# Reading a nanobody interface with a carrier domain, one mutation at a time

A small helical protein poses an awkward chemical problem for a binder. Its oily side chains lie among charged groups and exposed backbone, and any polar atom that a binder covers needs a partner to replace the water it loses. The target here, a carrier domain-containing protein from Actinomycetes, presents such a mixture of helix and loop to a nanobody (VHH).

Target sequence: MDITEVIREFVVTEYLPDTPADELEVDYDLFRNGVVNSLDLLRLISWLKDQFGIPVDELDIVPENFRTVAAIRDFVESALPAPAERTLS

Starting binder sequence: QVQLVESGGGVVQPGRSLRLSCAASGFTFSSYIMGWYRQAPGKQRELVAYIFVGGVATRYADSVKGRFTISRDNSKNTMYLQMNSLKPEDTAVYYCARIDLRRKMPDYWGQGTQVTVSS

This is the structural model for those sequences.
């Protein structure tokens, strides 16, 4: 599954069980709409570490990183290497 | 000490399949994002695919999407690349890589395995 779909499925499964995953827009504000709260953020951060291997303990993480599915995706993608890698053999 | 050893390369005709394996040792395999890269003669090494620690989330280069499948077996410390519908453009040395997310780059590479697609 791609990164966006993995995040979307988790959010729906854990916080929006009555919503089909394909109906959750990636720009939907999870805080403003009451989908997640402060305790949920701790679970989301733990899940990101377990699912993606992001070194969350070593990053400056702010609540804005979790406001939307798109924000979470962008955070994960920002931790990845560039698609092209110059080889220094 | 970290070691990554690729296998499964070879010479095949266009349209055929190969499966690459990467055997890992010397580190906690299940804790790292792993990737496949490739380098054709005269070109820079490029990403083929990433697989995340959970083994569910993956990312592919556009050129291989729908034809290649990355997977991992954390109990065997092994990553795989299933390559279907191979094209001459897929000819390269394929490398297993461990990804260092803090530096946003691979930190260890295998020695590579040659894949040649020609008639």
């Amino acid at each position: 599954m791609d990164i966006t779909e993995v995040i979307r499925e988790f959010v729906v499964t854990e916080y929006l069980p009555d919503t089909p995953a394909d109906e959750l827009e990636v720009d939907y504000d999870l805080f403003r709409n009451g989908v997640v709260n402060s305790l949920d953020l701790l679970r989301l951060i733990s899940w990101l570490k377990d699912q993606f291997g992001i070194p969350v303990d070593e990053l400056d993480i702010v609540p804005e990183n979790f406001r939307t599915v798109a924000a979470i995706r962008d955070f994960v993608e920002s931790a990845l290497p560039a698609p092209a890698e110059r080889t220094l053999s | 000490q970290v070691q990554l050893v690729e296998s499964g390369g070879g010479v095949v005709q266009p349209g055929r399949s190969l499966r690459l394996s990467c055997a890992a040792s010397g580190f906690t395999f299940s804790s790292y994002i792993m990737g496949w890269y490739r380098q054709a003669p005269g070109k820079q090494r490029e990403l083929v695919a990433y697989i995340f620690v959970g083994g569910v989330a993956t990312r592919y280069a556009d050129s291989v999407k729908g034809r290649f499948t990355i997977s991992r077996d954390n109990s065997k410390n092994t990553m795989y690349l299933q390559m279907n519908s191979l094209k001459p453009e897929d000819t390269a040395v394929y490398y297993c890589a461990r990804i260092d997310l803090r530096r946003k780059m691979p930190d260890y590479w295998g020695q590579g395995t040659q894949v040649t697609v020609s008639s």

All structures and binding outcomes here are computed predictions, and none comes from an experiment. Residues are numbered sequentially along each chain, without an antibody numbering scheme. Each candidate adds a mutation to the running best, initially the starting binder, and is compared with it.

## Candidate 1: K104Q

Binder K104, in the CDR3 loop, hydrogen-bonds to the backbone of target S78 and rests against target A79. Introducing K104Q leaves predicted affinity about the same, and the running best is unchanged.

Glutamine keeps both contacts and adds a hydrogen bond to the backbone of target L80. A flexible, neutral hydrogen-bond donor can apparently stand in for lysine, so the positive charge seems dispensable.

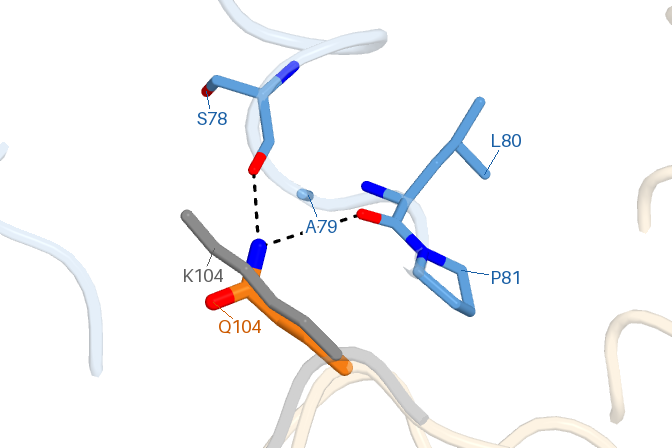
K104Q, with the old side chain in gray, the new one in orange, and target S78, A79, L80 and P81 in blue. In every panel, a dashed line is a polar contact in that particular model; the text goes by what most predictions agree on, which may be fewer bonds.

## Candidate 2: F52A

Both chains have a phenylalanine at position 52. The binder's, in CDR2, nestles against target I3, F52, V76 and L80. The computed verdict on F52A is that binding worsens, so phenylalanine stays.

The variant cannot be placed reliably on the target. Alanine removes the whole ring, probably leaving this hydrophobic patch poorly covered.

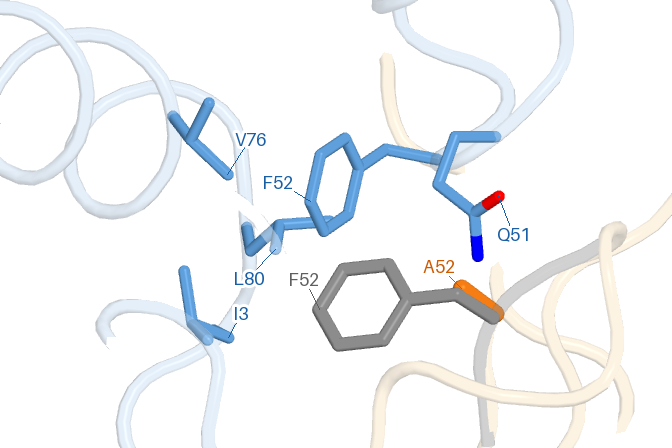
Binder F52A among target I3, F52, V76 and L80.

## Candidate 3: R102N

Binder R102, in CDR3, lies against target E58 and forms a salt bridge with it. The R102N form is predicted to grip the target about as tightly, and it is not carried forward.

The shorter asparagine only grazes target P55 and E58. The salt bridge therefore seems to contribute little, as often happens when water competes for both charges.

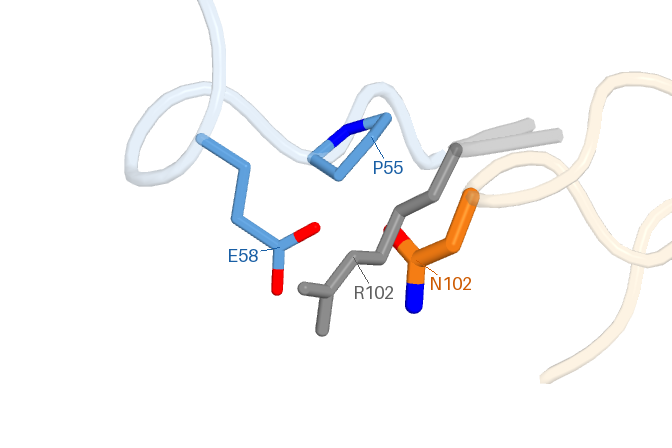
R102N beside target P55 and E58.

## Candidate 4: K104Y

Tyrosine replaces binder K104, which meets the backbone of target S78 and touches A79. Modeling suggests that the binder loses affinity upon K104Y, and lysine is kept.

No dependable bound arrangement emerges. Tyrosine can donate a hydrogen bond, but its rigid ring may be unable to aim that donor as lysine and glutamine can.

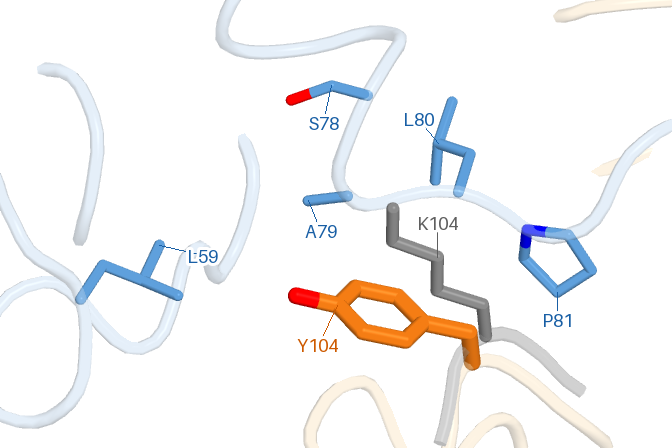
K104Y with target L59, S78, A79, L80 and P81.

## Candidate 5: K104D

Aspartate reverses the charge of binder K104, the partner of target S78 and A79. Introducing K104D lowers predicted affinity, so the starting binder remains the running best.

The modeled complex is too uncertain to assign contacts. Aspartate is short and normally has no side-chain hydrogen to donate, making it a likely mismatch for the backbone carbonyls at the end of this target helix.

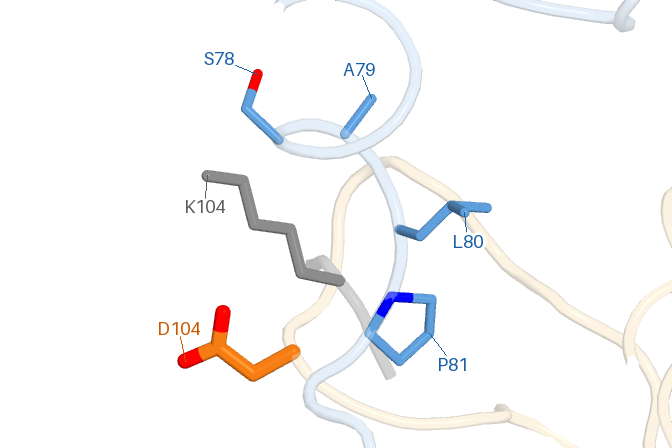
K104D near target S78, A79, L80 and P81.

## Candidate 6: L101V

Binder L101, in CDR3, touches target I54, P55 and L80. For L101V, the predicted verdict is improved binding, and this candidate becomes the running best.

Valine retains only the contact with target P55. Elsewhere, binder T58 gains a hydrogen bond to the backbone of target M1, while binder L47 and R102 stop packing against target P83 and E58, respectively. Leucine may crowd this spot, with a smaller residue letting the rest of the interface settle.

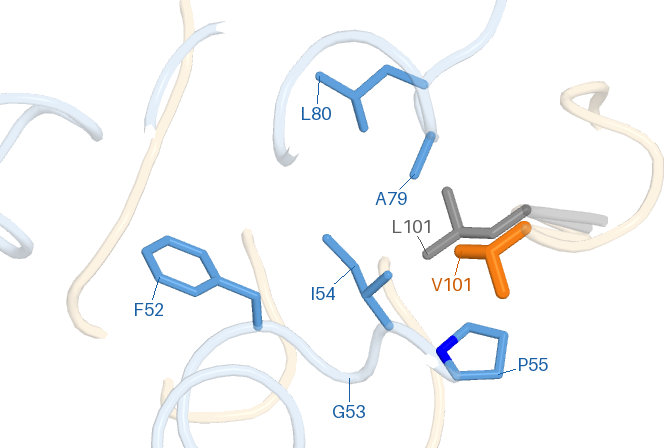
L101V alongside target I54, P55, A79 and L80.

## Candidate 7: K104E

Glutamate now takes the place of binder K104, which still contacts target A79 and the backbone of S78. The K104E form is predicted to hold the target far less tightly and is set aside.

There is no trustworthy pose to inspect, but glutamine offers a useful comparison. Glutamate has nearly the same shape, yet it is negative and lacks the amide donor. Although the two are tried on slightly different binders, the contrast points to charge or hydrogen bonding as the cause.

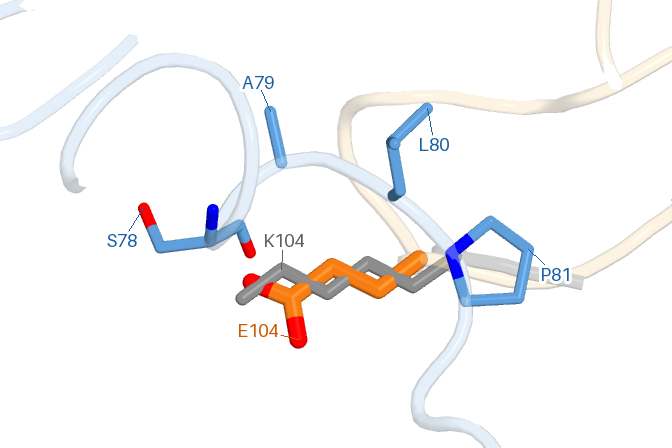
K104E next to target S78, A79, L80 and P81.

## Candidate 8: V53K

Binder V53, in CDR2, sits against target F52 and G53, where a helix gives way to a loop. Modeling suggests a large loss of affinity upon V53K, so valine stays.

The prediction does not settle on a binding mode. Lysine probably brings a charge that needs water into a close, nonpolar contact, and nearby target K49 might also repel it.

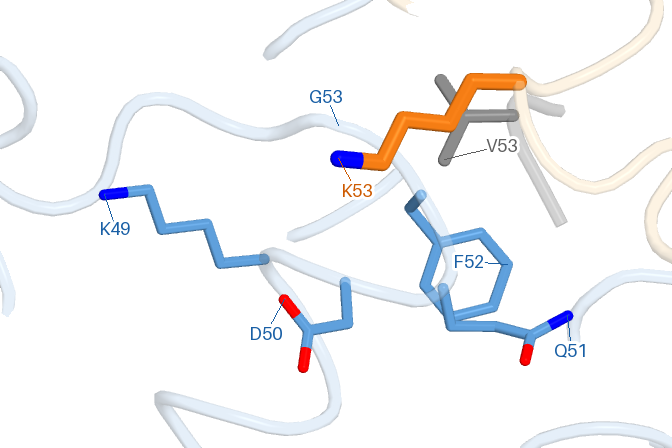
V53K with target K49, D50, Q51, F52 and G53.

## Candidate 9: V101S

Binder V101 leans on target P55. Introducing the smaller, polar serine of V101S keeps predicted affinity roughly level, and the running best retains valine.

Serine still touches target P55. Binder R102 regains its packing with target E58, and binder T58 loses its added hydrogen bond to target M1. Compactness seems to matter more than hydrophobicity at position 101.

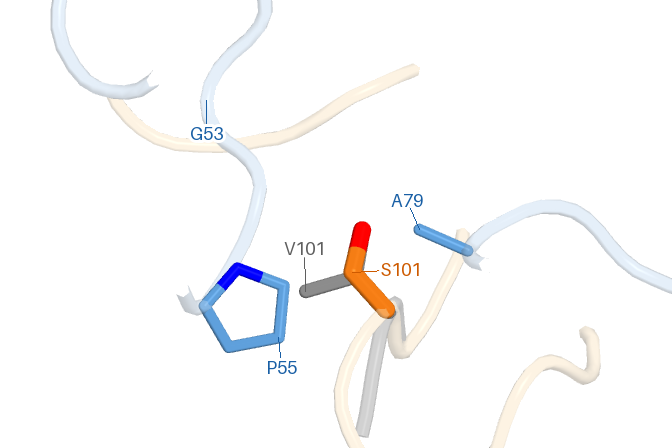
V101S beside target G53, P55 and A79.

## Candidate 10: F52L

Leucine replaces the ring of binder F52, which spans target I3, F52, V76 and L80. The computed verdict on F52L is much weaker binding, and the mutation is dropped.

Leucine reaches target F52 and L80 but misses I3 and V76, and binder Y50 loses its packing with target P81. Gains elsewhere, including a backbone hydrogen bond between binder G54 and target Q51, evidently do not compensate. As with alanine, incomplete coverage of the patch is the likely cause.

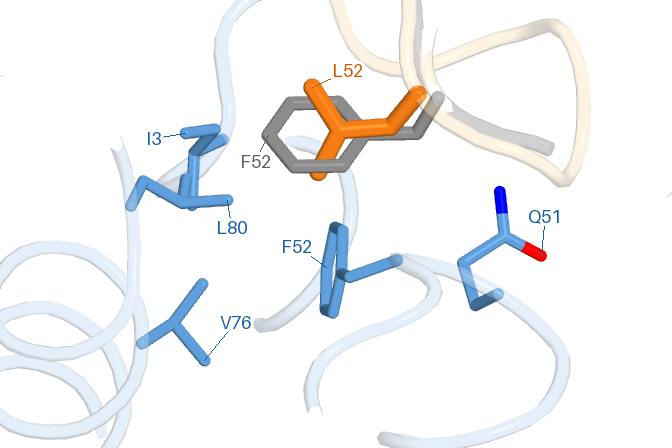
Binder F52L facing target I3, F52, V76 and L80.

## Candidate 11: M105I

Binder M105, in CDR3, only brushes target P81. The M105I form is predicted to grip the target more tightly, so the running best becomes L101V/M105I.

Isoleucine makes equally light contact with target P81, while binder G54 gains a backbone hydrogen bond with target Q51. The local contacts do not explain the improvement. One possibility is that the stiffer, branched side chain steadies CDR3.

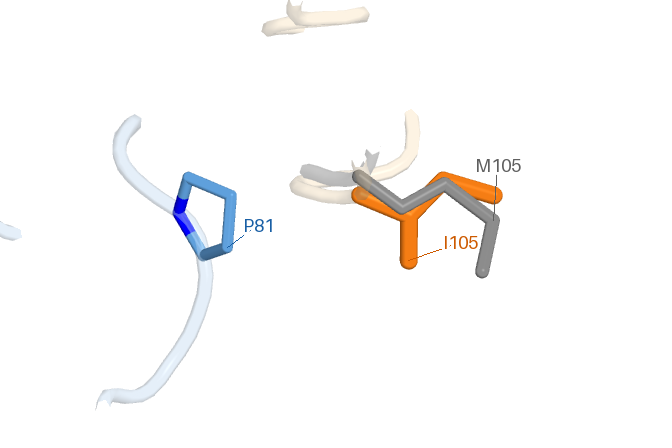
M105I near target P81.

## Candidate 12: V101L

Binder V101, whose packing partner is target P55, reverts to leucine with I105 now present. Modeling suggests that the binder loses a great deal of affinity upon V101L, and valine is retained.

Leucine again reaches target I54, P55 and L80. The binder's framework gains backbone hydrogen bonds to target P83 and E85, while binder I33 and R45 lose packing with target L80 and L88, respectively. The result agrees with the idea that leucine wedges the partners into a less favorable fit despite touching more of the target.

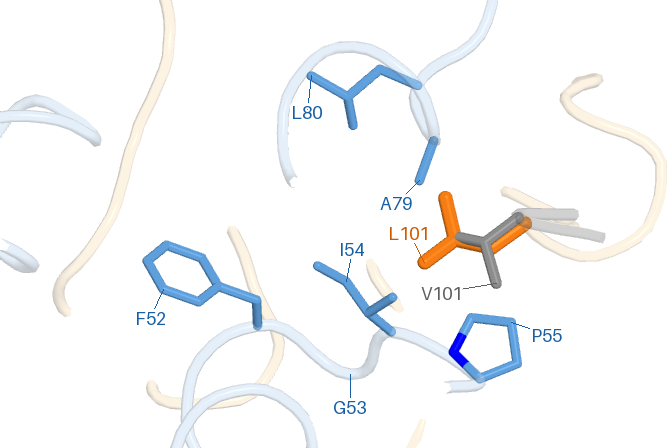
V101L among target I54, P55, A79 and L80.

## Candidate 13: T58W

Binder T58, in CDR2, makes a backbone-to-backbone hydrogen bond with target M1. Introducing T58W sharply lowers predicted affinity, leaving the running best as it is.

Tryptophan lies against target I3, E77 and L80, and the bond to M1 disappears. Binder V56 also lets go of target M1 and picks up target V6. The bulky ring may displace the target's N-terminus without fitting well enough to repay the cost.

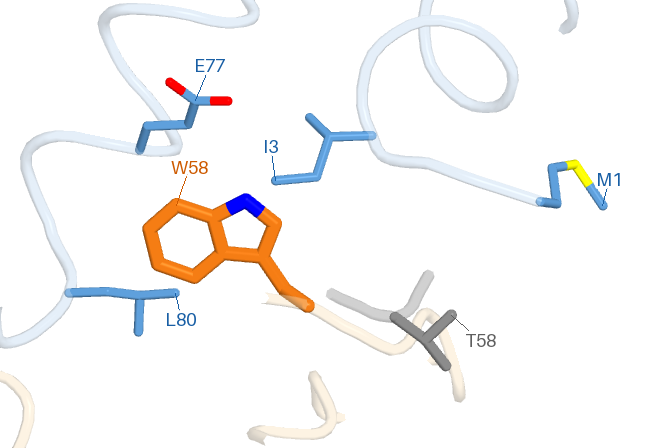
T58W with target M1, I3, E77 and L80.

## Candidate 14: A57F

The methyl group of binder A57, in CDR2, tucks against target V6 and F52. For A57F, the predicted verdict is far poorer binding, so alanine stays.

No convincing docked structure results. A space that suits a methyl group probably cannot accept an added phenyl ring without pushing CDR2 away.

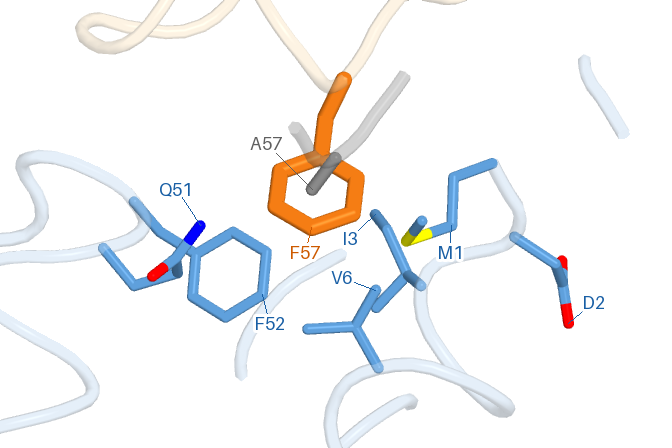
A57F amid target M1, I3, V6, Q51 and F52.

## Candidate 15: A57S

Serine adds a hydroxyl to binder A57, beside target V6 and F52. The A57S form is predicted to grip far less tightly and is not kept.

Serine touches target F52 but no longer V6. Binder G54 loses its hydrogen bond with target Q51 and binder V56 its packing with target M1, although binder Y50 gains a bond to the backbone of target P81. Together with A57F, this suggests a snug, nonpolar spot that tolerates neither bulk nor a hydroxyl.

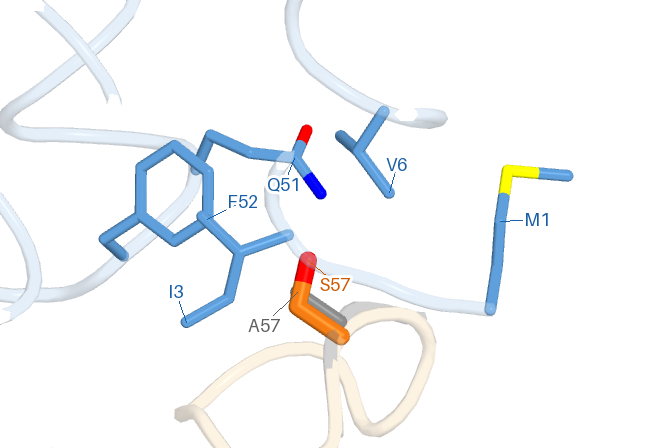
A57S close to target M1, I3, V6, Q51 and F52.

## Candidate 16: T58D

Aspartate replaces binder T58, whose backbone pairs with that of target M1. Modeling suggests that the binder gains affinity upon T58D, and the running best becomes T58D/L101V/M105I.

The binder shifts on the target. Its D58 meets target I3 and L80, and its V56 leaves target M1 for D2, I3 and V6. Binder D58 also lies near target E77, a like charge that should be unfavorable, so its own contacts do not explain the gain. Tryptophan reaches I3 and L80 too, which suggests that the benefit lies in a wider rearrangement that the smaller aspartate permits.

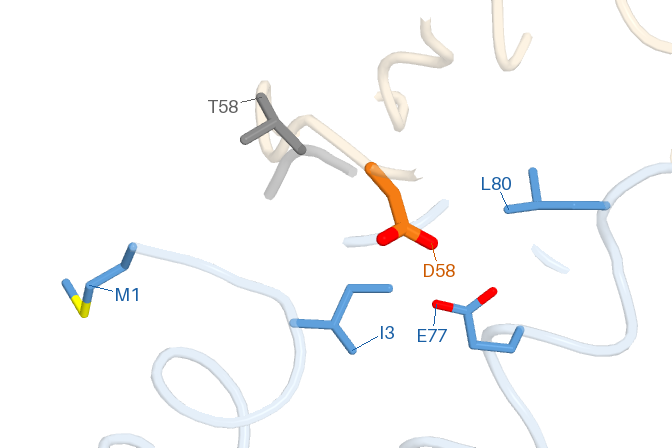
T58D with target M1, I3, E77 and L80.

## Candidate 17: Y50W

Binder Y50, in CDR2, lays its ring against target L80 and P81. Introducing Y50W greatly lowers predicted affinity, and tyrosine remains.

The variant's position on the target is uncertain. Tryptophan is also aromatic, but it is wider and lacks the hydroxyl, so it may not fit the space that tyrosine occupies.

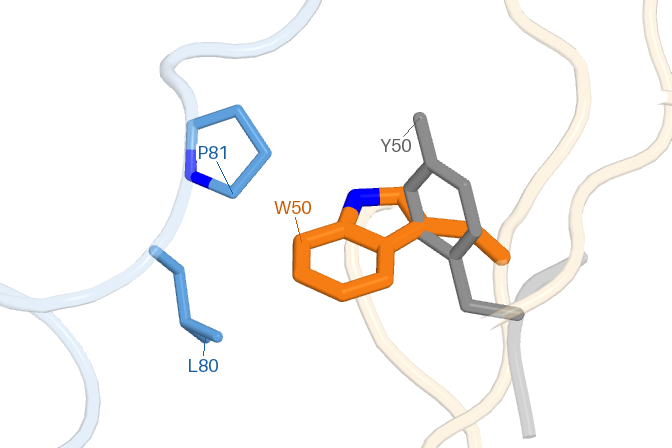
Y50W beside target L80 and P81.

## Candidate 18: F52I

In the shifted pose, binder F52 still covers target I3, F52, V76 and L80. The computed verdict on F52I is much worse binding, so the running best stands.

The prediction gives no reliable contacts for isoleucine. Since alanine and leucine also fall short, the patch seems to need the breadth and flatness of the ring as well as its hydrophobicity.

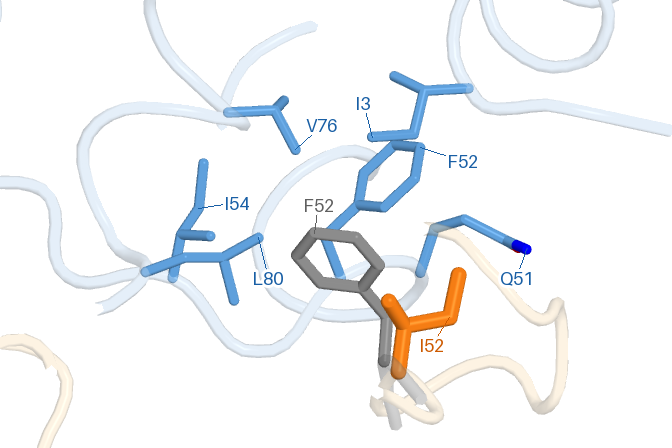
Binder F52I laid onto the earlier design's pose, with target I3, F52, I54, V76 and L80.

## The overall best design

The best design carries T58D/L101V/M105I and is predicted to bind far better than the starting binder, with a confidently modeled interface.

Final binder sequence: QVQLVESGGGVVQPGRSLRLSCAASGFTFSSYIMGWYRQAPGKQRELVAYIFVGGVADRYADSVKGRFTISRDNSKNTMYLQMNSLKPEDTAVYYCARIDVRRKIPDYWGQGTQVTVSS

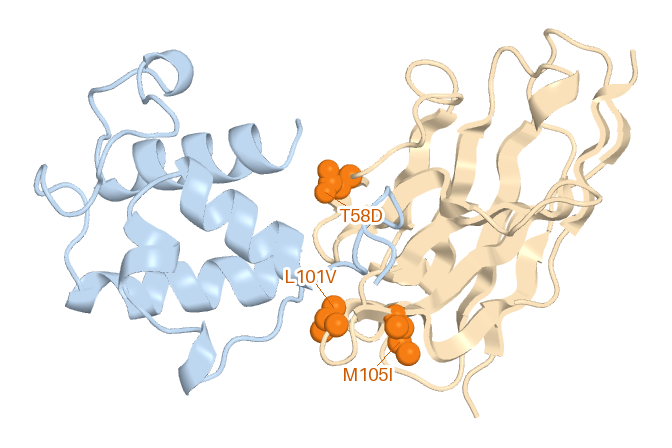
The whole final complex, with the target in pale blue, the binder in pale orange, and the side chains of T58D/L101V/M105I as orange spheres.

## What this target wants from a binder

The predictions favor a closely fitted hydrophobic center built from CDR2. Binder F52 covers target I3, F52, V76 and L80, and none of the aliphatic replacements tried matches it. Beside it, the favored binder residues are tyrosine over tryptophan at 50 and valine over lysine at 53. Alanine at 57 is preferred to both a ring and a hydroxyl, although those comparisons precede the shift in pose.

At binder position 58, the predictions favor aspartate and disfavor tryptophan. In the final pose, neighboring binder R59 forms a salt bridge with target E77 and hydrogen-bonds to the backbone of target E77 and P81. It may offset the repulsion at D58, though no candidate tests this.

In CDR3, the predictions favor a compact residue at 101 against target P55, either valine or serine, and isoleucine over methionine at 105. Position 104 does best with a flexible donor, lysine or glutamine, for the backbone of target S78, while the charge at 102 appears optional. The changes to avoid are removing the central ring, crowding binder positions 50, 57, 58 or 101, adding polarity at 53 or 57, and placing an acid or tyrosine at 104.